Client: Which surface of the target, an archaeal DUF211 domain-containing protein, does this minibinder cover?

Consultant: Mainly an exposed strand near the C-terminus and the tail that follows it. The structures and binding outcomes here all come from prediction, with nothing measured.

Client: The target sequence is: MAKGLIRIVLDILKPHEPTLPYFAKFLSEVNGVEGVNITLMEIDKETENIKVTMQGNDLNFEEISNAIEQYGGSIHSVDEVVAGKTMVEEVTTPQD

The starting binder is: NEEKEELLIRVDTKVALFLLEELQRYLSERYDDWNLAIRRNPERNQLEVFVQFPEGGEIKNILIIIDFEADEGGKTVDLSITIFLLN

The predicted pose of the binder on its target:
């Protein structure tokens, strides 16, 4: 059922338009997207830096990237991607 | 140095997308259940790759740490890979 890409966190630079609620609604209409969260990180005279979190089932990264670019946005970094089926258990890291 | 930082971001983004595609393909060919997460850790110039899959009647968890280091001139990036078996 739930397969493929299920969560993406992106750092995006975009022009001030469209507004964040409109942009979130637009992204939520992409196939497989079940939720969109946008956090405004920084705003300049002509652009804004936002953090976009998208969750869903079988998300298509290229389709999402194209949707972002349609409104003049550019992906600055990919901060997280999660793919696969429902995890059954979590484990702590040994990094400290 | 802003040039080093921009290079590191470009490289870690390309590596993250490459690993997403390749590991997703590898896991899908071999396992019915699996999970893959890739996160940036910009404070350490690392990608953290978490892989979960069933094997031998139990769930295996693997953490892969990729360290990125740019040279002084900001033209090349060295990668170091460390793999932890978490269980």
């Amino acid at each position: 059922m739930a397969k493929g890409l299920i969560r993406i966190v992106l750092d995006i630079l975009k022009p001030h338009e469209p507004t964040l609620p409109y942009f979130a609604k637009f992204l939520s209409e992409v196939n497989g997207v079940e939720g969109v969260n946008i956090t405004l990180m920084e705003i300049d005279k002509e652009t804004e830096n936002i953090k976009v979190t998208m969750q869903g089932n079988d998300l298509n990264f290229e389709e999402i990237s194209n949707a972002i670019e349609q409104y003049g946005g550019s992906i600055h970094s990919v901060d997280e991607v999660v793919a696969g089926k429902t995890m059954v258990e979590e484990v702590t890291t040994p990094q400290d | 140095n802003e040039e080093k930082e921009e290079l590191l971001i470009r490289v870690d983004t390309k590596v993250a997308l490459f690993l997403l595609e390749e590991l997703q393909r590898y896991l899908s060919e071999r396992y019915d259940d699996w999970n893959l997460a890739i996160r940036r850790n910009p404070e350490r110039n690392q990608l953290e790759v978490f892989v979960q899959f069933p094997e031998g009647g139990e769930i295996k968890n693997i953490l892969i740490i990729i360290d990125f280091e740019a040279d002084e001139g900001g033209k090349t990036v060295d990668l170091s890979i460390t793999i932890f078996l978490l269980n």

How do they fit together?

Consultant: The binder's first strand pairs with the target's through backbone hydrogen bonds to target D79, V81 and A83. Its first helix lies alongside, against target L5, F61, V78 and V81. Each candidate is compared with the reference, meaning the best design so far.

Client: Does W34Y/I38H do anything to binding at all?

Consultant: Yes, it is predicted to weaken it greatly. In the reference, binder loop residue W34 rests on target A83 and G84, and first-strand I38 on target V81. The candidate has no reliable docked structure to inspect. A polar histidine may suit that valine poorly, but either mutation could be responsible.

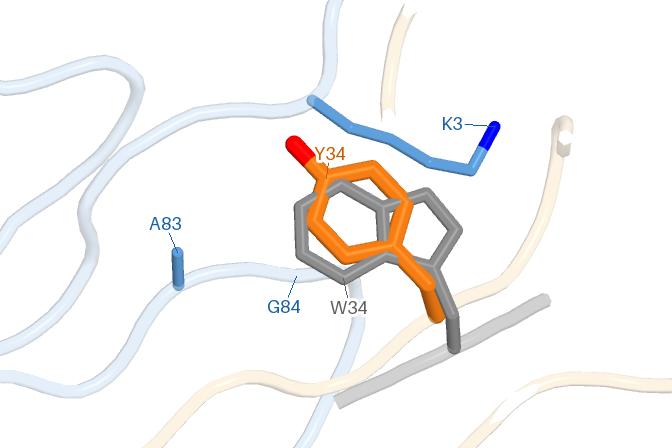
W34Y near target K3, A83 and G84, with the old side chain gray, the new one orange and target residues blue. Dashes in these pictures mark polar contacts in a single prediction; the description keeps to bonds found in a majority of the models.

Client: Does W34I/Q52H retain, exceed or fall short of the reference's binding?

Consultant: It falls short in the prediction. Isoleucine only grazes target A83 and G84 and loses tryptophan's backbone hydrogen bond to target K85. On the binder's second strand, histidine loses glutamine's bond to the target E89 backbone. Either loss could matter.

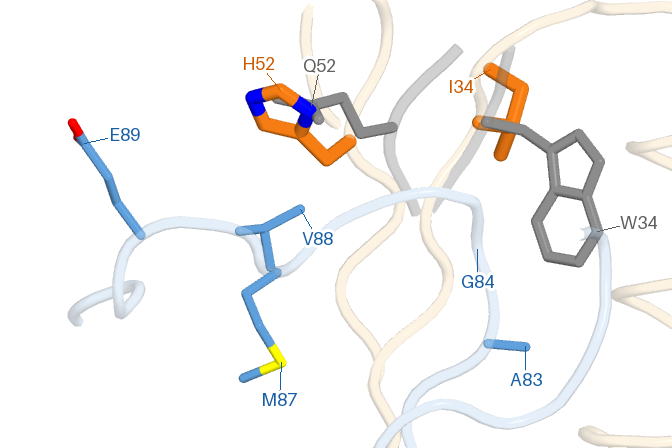
W34I/Q52H with target A83, G84, M87, V88 and E89.

Client: Is D12Q/R44L harmful or helpful to the complex?

Consultant: Helpful, as modelled, so it becomes the reference. Binder position 12, in the first helix, has no steady target contact either way, and loop position 44 gives up a glancing touch on target Q95. Binder T13 gains a hydrogen bond to the target V78 backbone, but the mutated residues' own contacts don't explain the improvement.

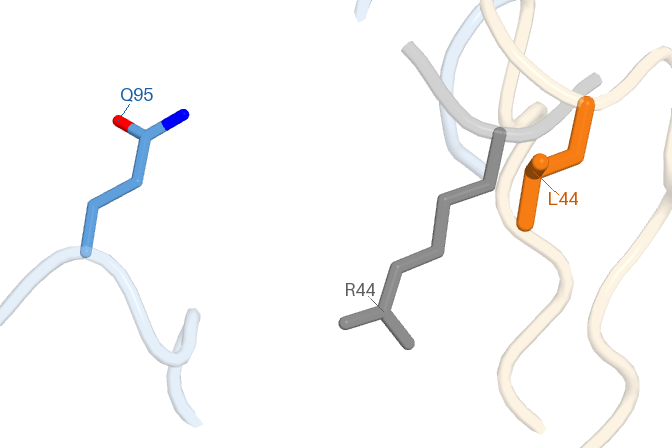
R44L beside target Q95.

Client: How does T13S/N35Y look for binding?

Consultant: Promising: predicted binding improves, and both mutations carry forward. Serine in the first helix keeps threonine's packing and hydrogen bond at target V78. On the first strand, asparagine touched target V91, whereas tyrosine lies across target V82, T86 and M87. The binder's helix also gains contacts with the target's N-terminus. The ring's broad surface is a plausible cause, though the mutations aren't separated.

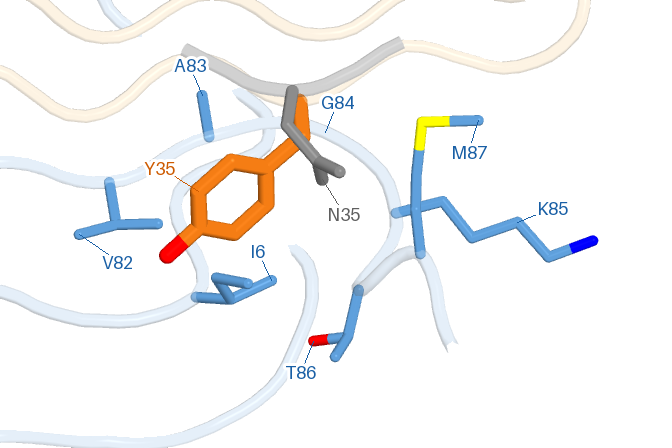
N35Y amid target residues including V82, T86 and M87.

Client: How would binding shift with E21D/L85D?

Consultant: It would probably not shift, and the reference stays. The shorter aspartate in the binder's first helix loses glutamate's contact with target M1, which therefore seems dispensable. Binder position 85, on the fourth strand, makes no steady target contact before or after.

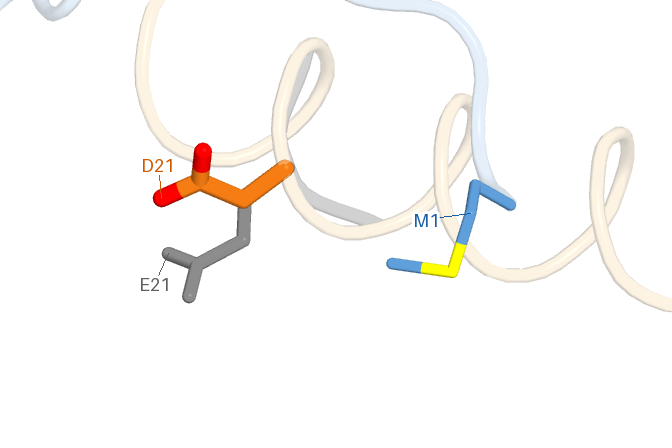
E21D near target M1.

Client: Does I38M/P54D affect binding?

Consultant: Yes, the prediction is weaker. Methionine keeps isoleucine's packing and backbone bond with target V81, and binder position 54, on the second strand, only brushes target M87 either way. The contacts leave this unexplained. Losing a strand-favoring branched residue or a rigid proline might unsettle the binder.

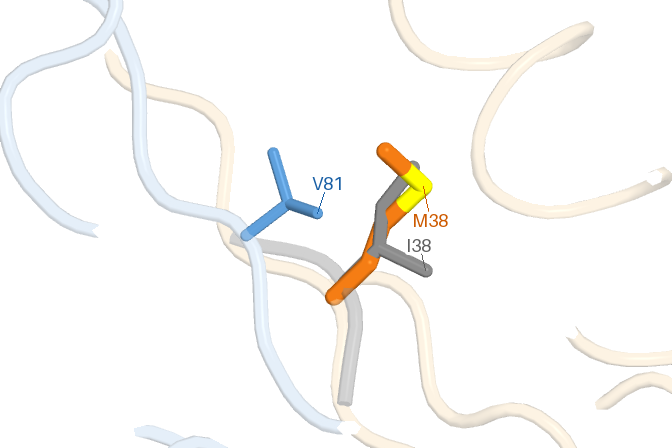
I38M against target V81.

Client: Where does S13N/Y35F stand against the reference?

Consultant: It retains the computed binding but isn't adopted. Asparagine keeps serine's bond to the target V78 backbone and adds one to that of target H76. Phenylalanine still covers target V82 and T86, trading M87 for K85, so tyrosine's hydroxyl appears unnecessary.

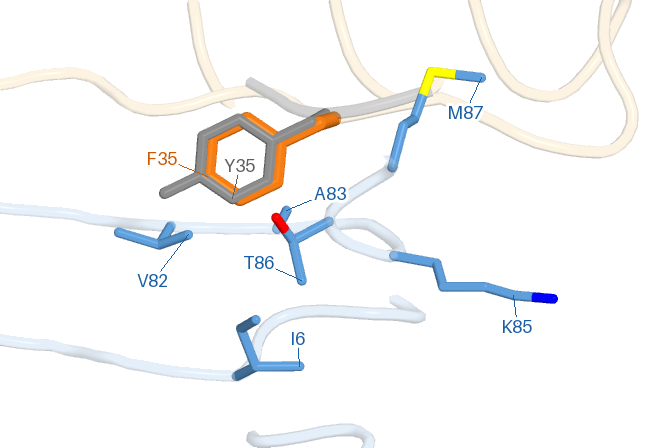
Y35F near target residues including V82, K85, T86 and M87.

Client: Does E21L/A37E help or harm?

Consultant: It is predicted to harm. Leucine barely reaches target M1, which glutamate packed against. On the first strand, the new glutamate keeps alanine's contact with target V82 but brings negative charge close to target E80. Repulsion is the likelier cause, despite a salt bridge gained between binder R39 and that same E80.

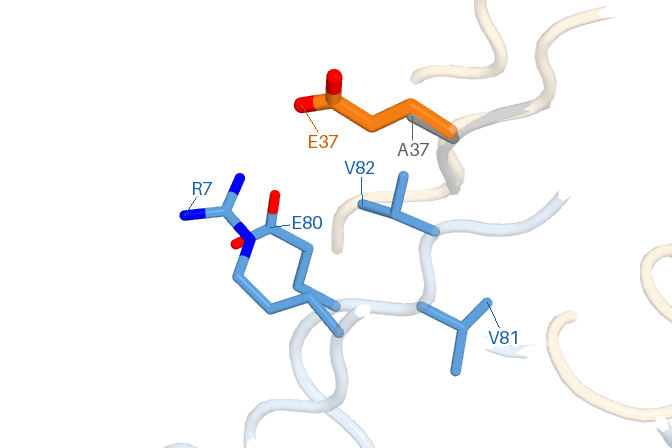
A37E with target R7, E80, V81 and V82.

Client: What is the outlook for E21I/I38V?

Consultant: Unremarkable, with predicted binding unchanged. Isoleucine at binder position 21 adds target A2 to the M1 contact. Valine at 38 preserves the packing and backbone bond with target V81, perhaps because it branches near the backbone just as isoleucine does.

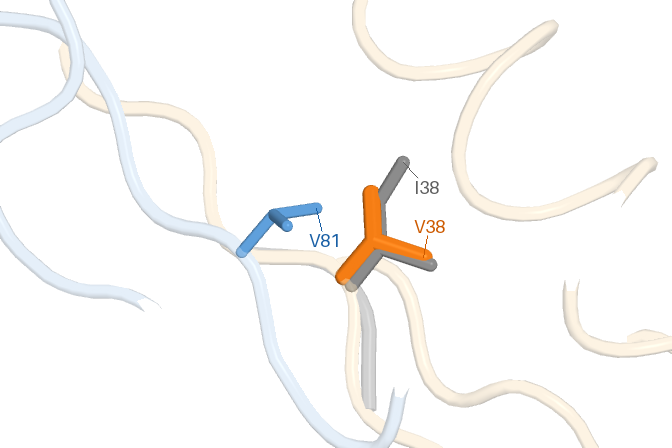
I38V beside target V81.

Client: What if the binder takes on S13Y/Q24M?

Consultant: Binding would likely weaken. Tyrosine reaches target F61 and I75 but loses serine's bond to the target V78 backbone. Further along the helix, methionine packs on target K3, G4 and A83 but cannot replace glutamine's bond to the K3 backbone. Binder I9, L17 and L20 also lose contacts. I infer that added bulk compensates poorly for those hydrogen bonds.

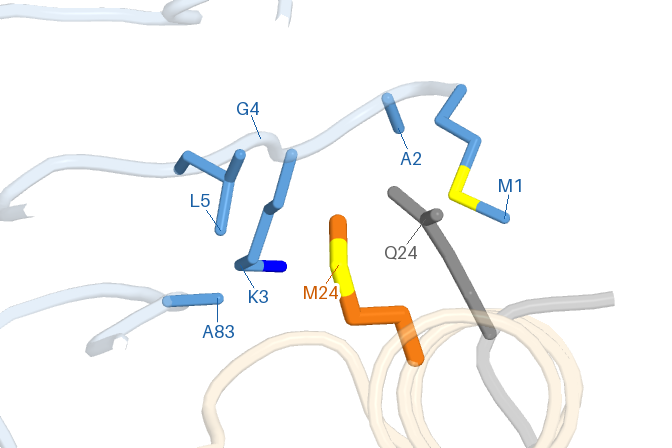
Q24M beside target M1 through L5 and A83.

Client: Does E21D/R40I change binding?

Consultant: Yes, it weakens it in the model. Aspartate again loses target M1. On the first strand, isoleucine keeps the backbone bond to target D79 and touches V78, but forfeits arginine's salt bridge with D79. Since E21D was tolerated in an earlier pair, the missing bridge is the main suspect.

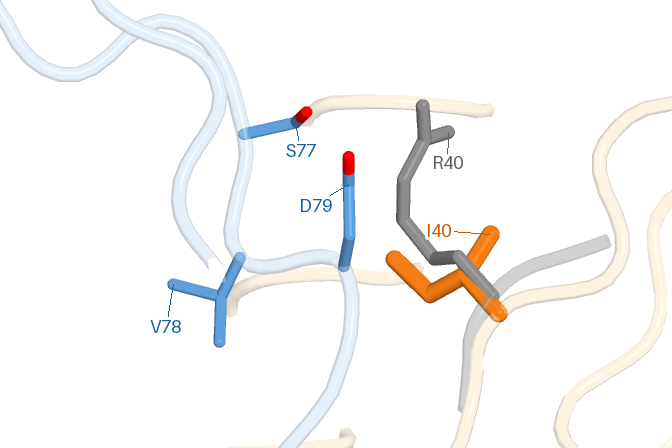
R40I with target S77, V78 and D79.

Client: Does E21M/I38V exceed, match or trail the reference?

Consultant: It is expected to match it, so the reference stands. Methionine covers target A2 as well as M1, while binder L20 loses A2. Valine again holds target V81 as isoleucine does. Extra hydrophobic contact at position 21 seems to buy little.

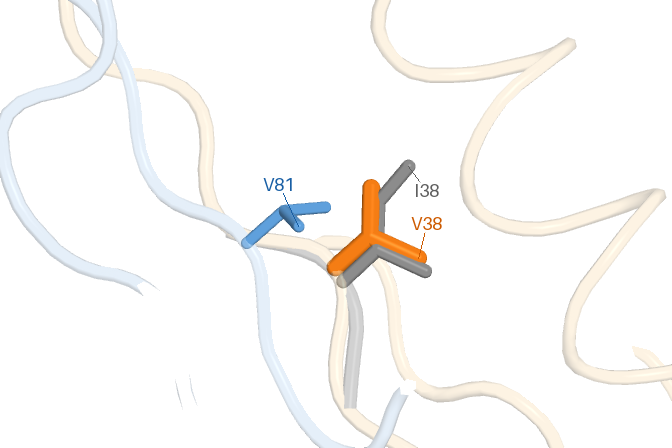
I38V next to target V81.

Client: Is Q24S/N61L harmful or helpful?

Consultant: Helpful, by prediction, and this is the new reference. Serine keeps glutamine's bond to the target K3 backbone and also packs against K3, as binder S28 and W34 now do. A smaller side chain may let the target's N-terminus settle closer. On the third strand, leucine skims target V88 where asparagine had no steady contact, so it may contribute too.

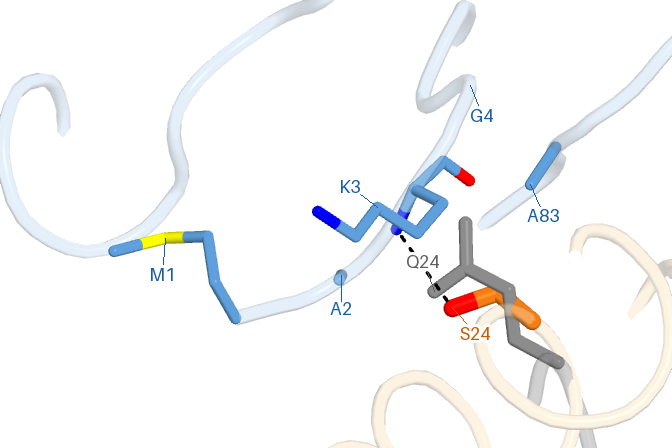
Q24S near target M1 through G4 and A83.

Client: How does W34F/N41R look?

Consultant: Unremarkable; modelled binding holds level, and neither mutation is kept. Phenylalanine loses target K3 but preserves tryptophan's contacts with A83, G84 and the K85 backbone. On the first strand, arginine forms a salt bridge with target D96 where asparagine had no steady partner. The effects may be small or may cancel.

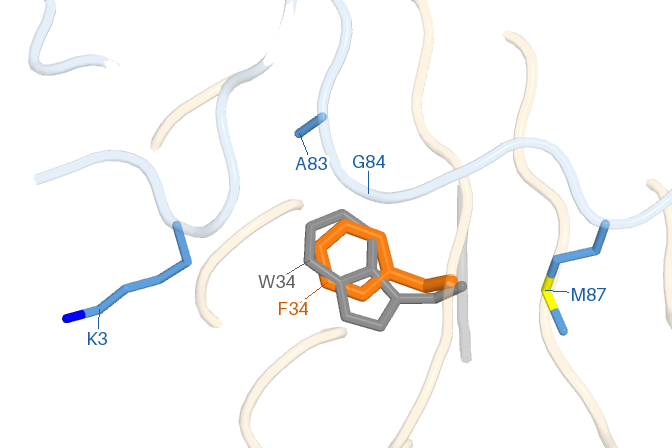
W34F with target K3, A83, G84 and M87.

Client: How would binding respond to S13M/L63Y?

Consultant: It would likely weaken sharply. Methionine gives up serine's bond to the target V78 backbone and reaches in among target I8, F61 and V81. The binder shifts, and its E6 and I9 lose target H76. Third-strand position 63 loses only a faint touch on target P94, so I suspect bulk at 13 displaces the helix.

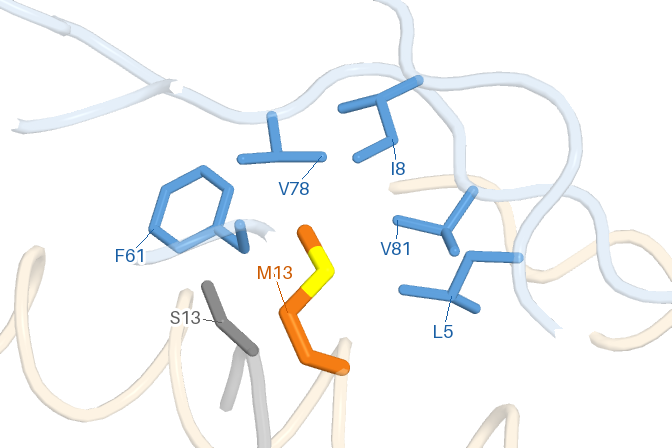
S13M near target L5, I8, F61, V78 and V81, with the old binder laid onto the new pose.

Client: Does A37G/Q52S do anything to binding?

Consultant: Yes, a large weakening is predicted. Serine loses glutamine's packing on target M87 and V88 and its bond to the V88 backbone, and binder I59 also loses M87. Glycine grazes target V81 and V82 just as alanine does, but its flexibility could loosen the pairing strand. Both mutations may contribute.

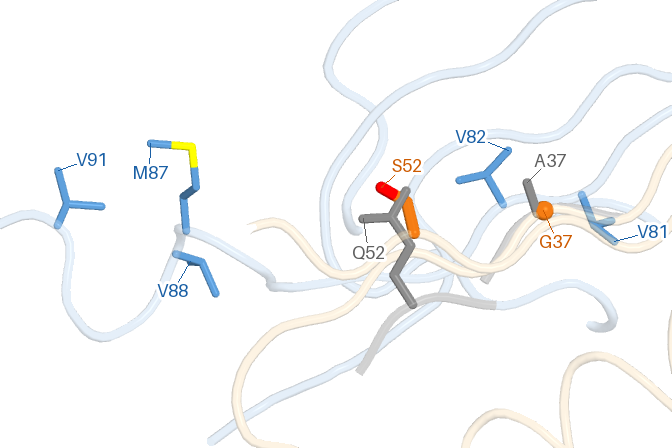
Q52S/A37G with target V81, V82, M87, V88 and V91.

Client: How does S13N/Y35F compare with the present reference?

Consultant: It again retains predicted binding and isn't carried forward. Asparagine bonds to the backbone of target H76 as well as V78. Phenylalanine stays on target V82, exchanging K85 and T86 for V88. A small polar residue and an aromatic ring seem sufficient at these sites.

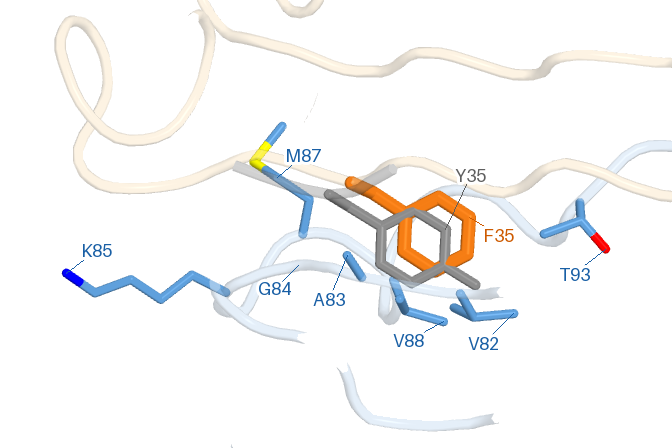
Y35F among target residues including V82, K85 and V88.

Client: Is A16M/R39L good or bad for the complex?

Consultant: Neither; it computes as roughly neutral. In the first helix, alanine scarcely meets target V81, while methionine spans V78 through V81. On the first strand, leucine packs on target E80, which arginine only brushed. Binder Q52 and I59 lose target M87, however, possibly offsetting the gains.

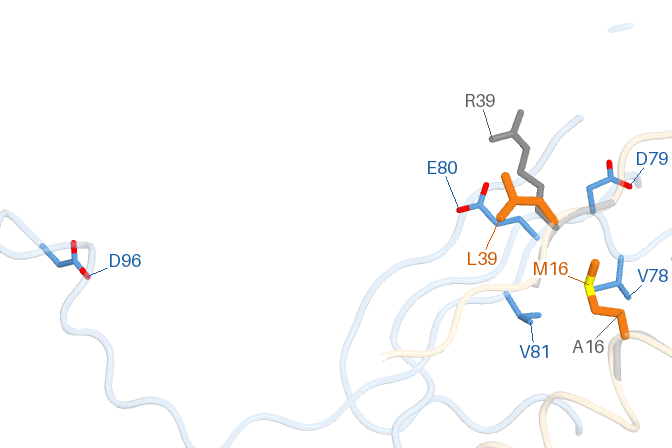
R39L/A16M with target V78 through V81 and D96.

Client: Which design is best overall?

Consultant: The reference carrying D12Q/T13S/Q24S/N35Y/R44L/N61L. It is predicted to bind far better than the start, with a confidently modelled interface.

Its sequence is: NEEKEELLIRVQSKVALFLLEELSRYLSERYDDWYLAIRRNPELNQLEVFVQFPEGGEIKLILIIIDFEADEGGKTVDLSITIFLLN

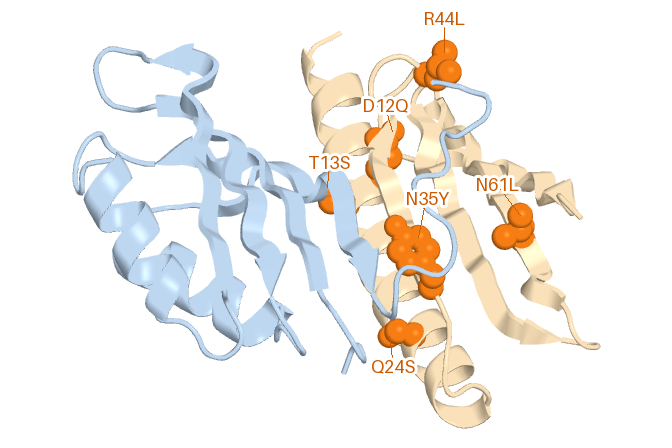
The final complex, with the target pale blue, the binder pale orange and side chains that differ from the start as orange spheres.

Client: So what does this target want from a binder?

Consultant: The predictions favor a strand paired with target D79, V81 and A83, backed by a helix whose I9, L17 and L20 supply hydrophobic packing. Around that strand they favor aromatic residues at binder 34 and 35, isoleucine or valine at 38, and arginine at 40 facing target D79. Binder 13 suits a small polar residue that bonds to the target V78 backbone, 24 suits serine against target K3, and 52 suits glutamine reaching the target's tail. Position 21 appears permissive.

They disfavor bulk at 13, glutamate or glycine at 37, histidine or methionine at 38, and losing the polar contacts at 24, 40 or 52. Because the mutations come in pairs, each preference remains an inference.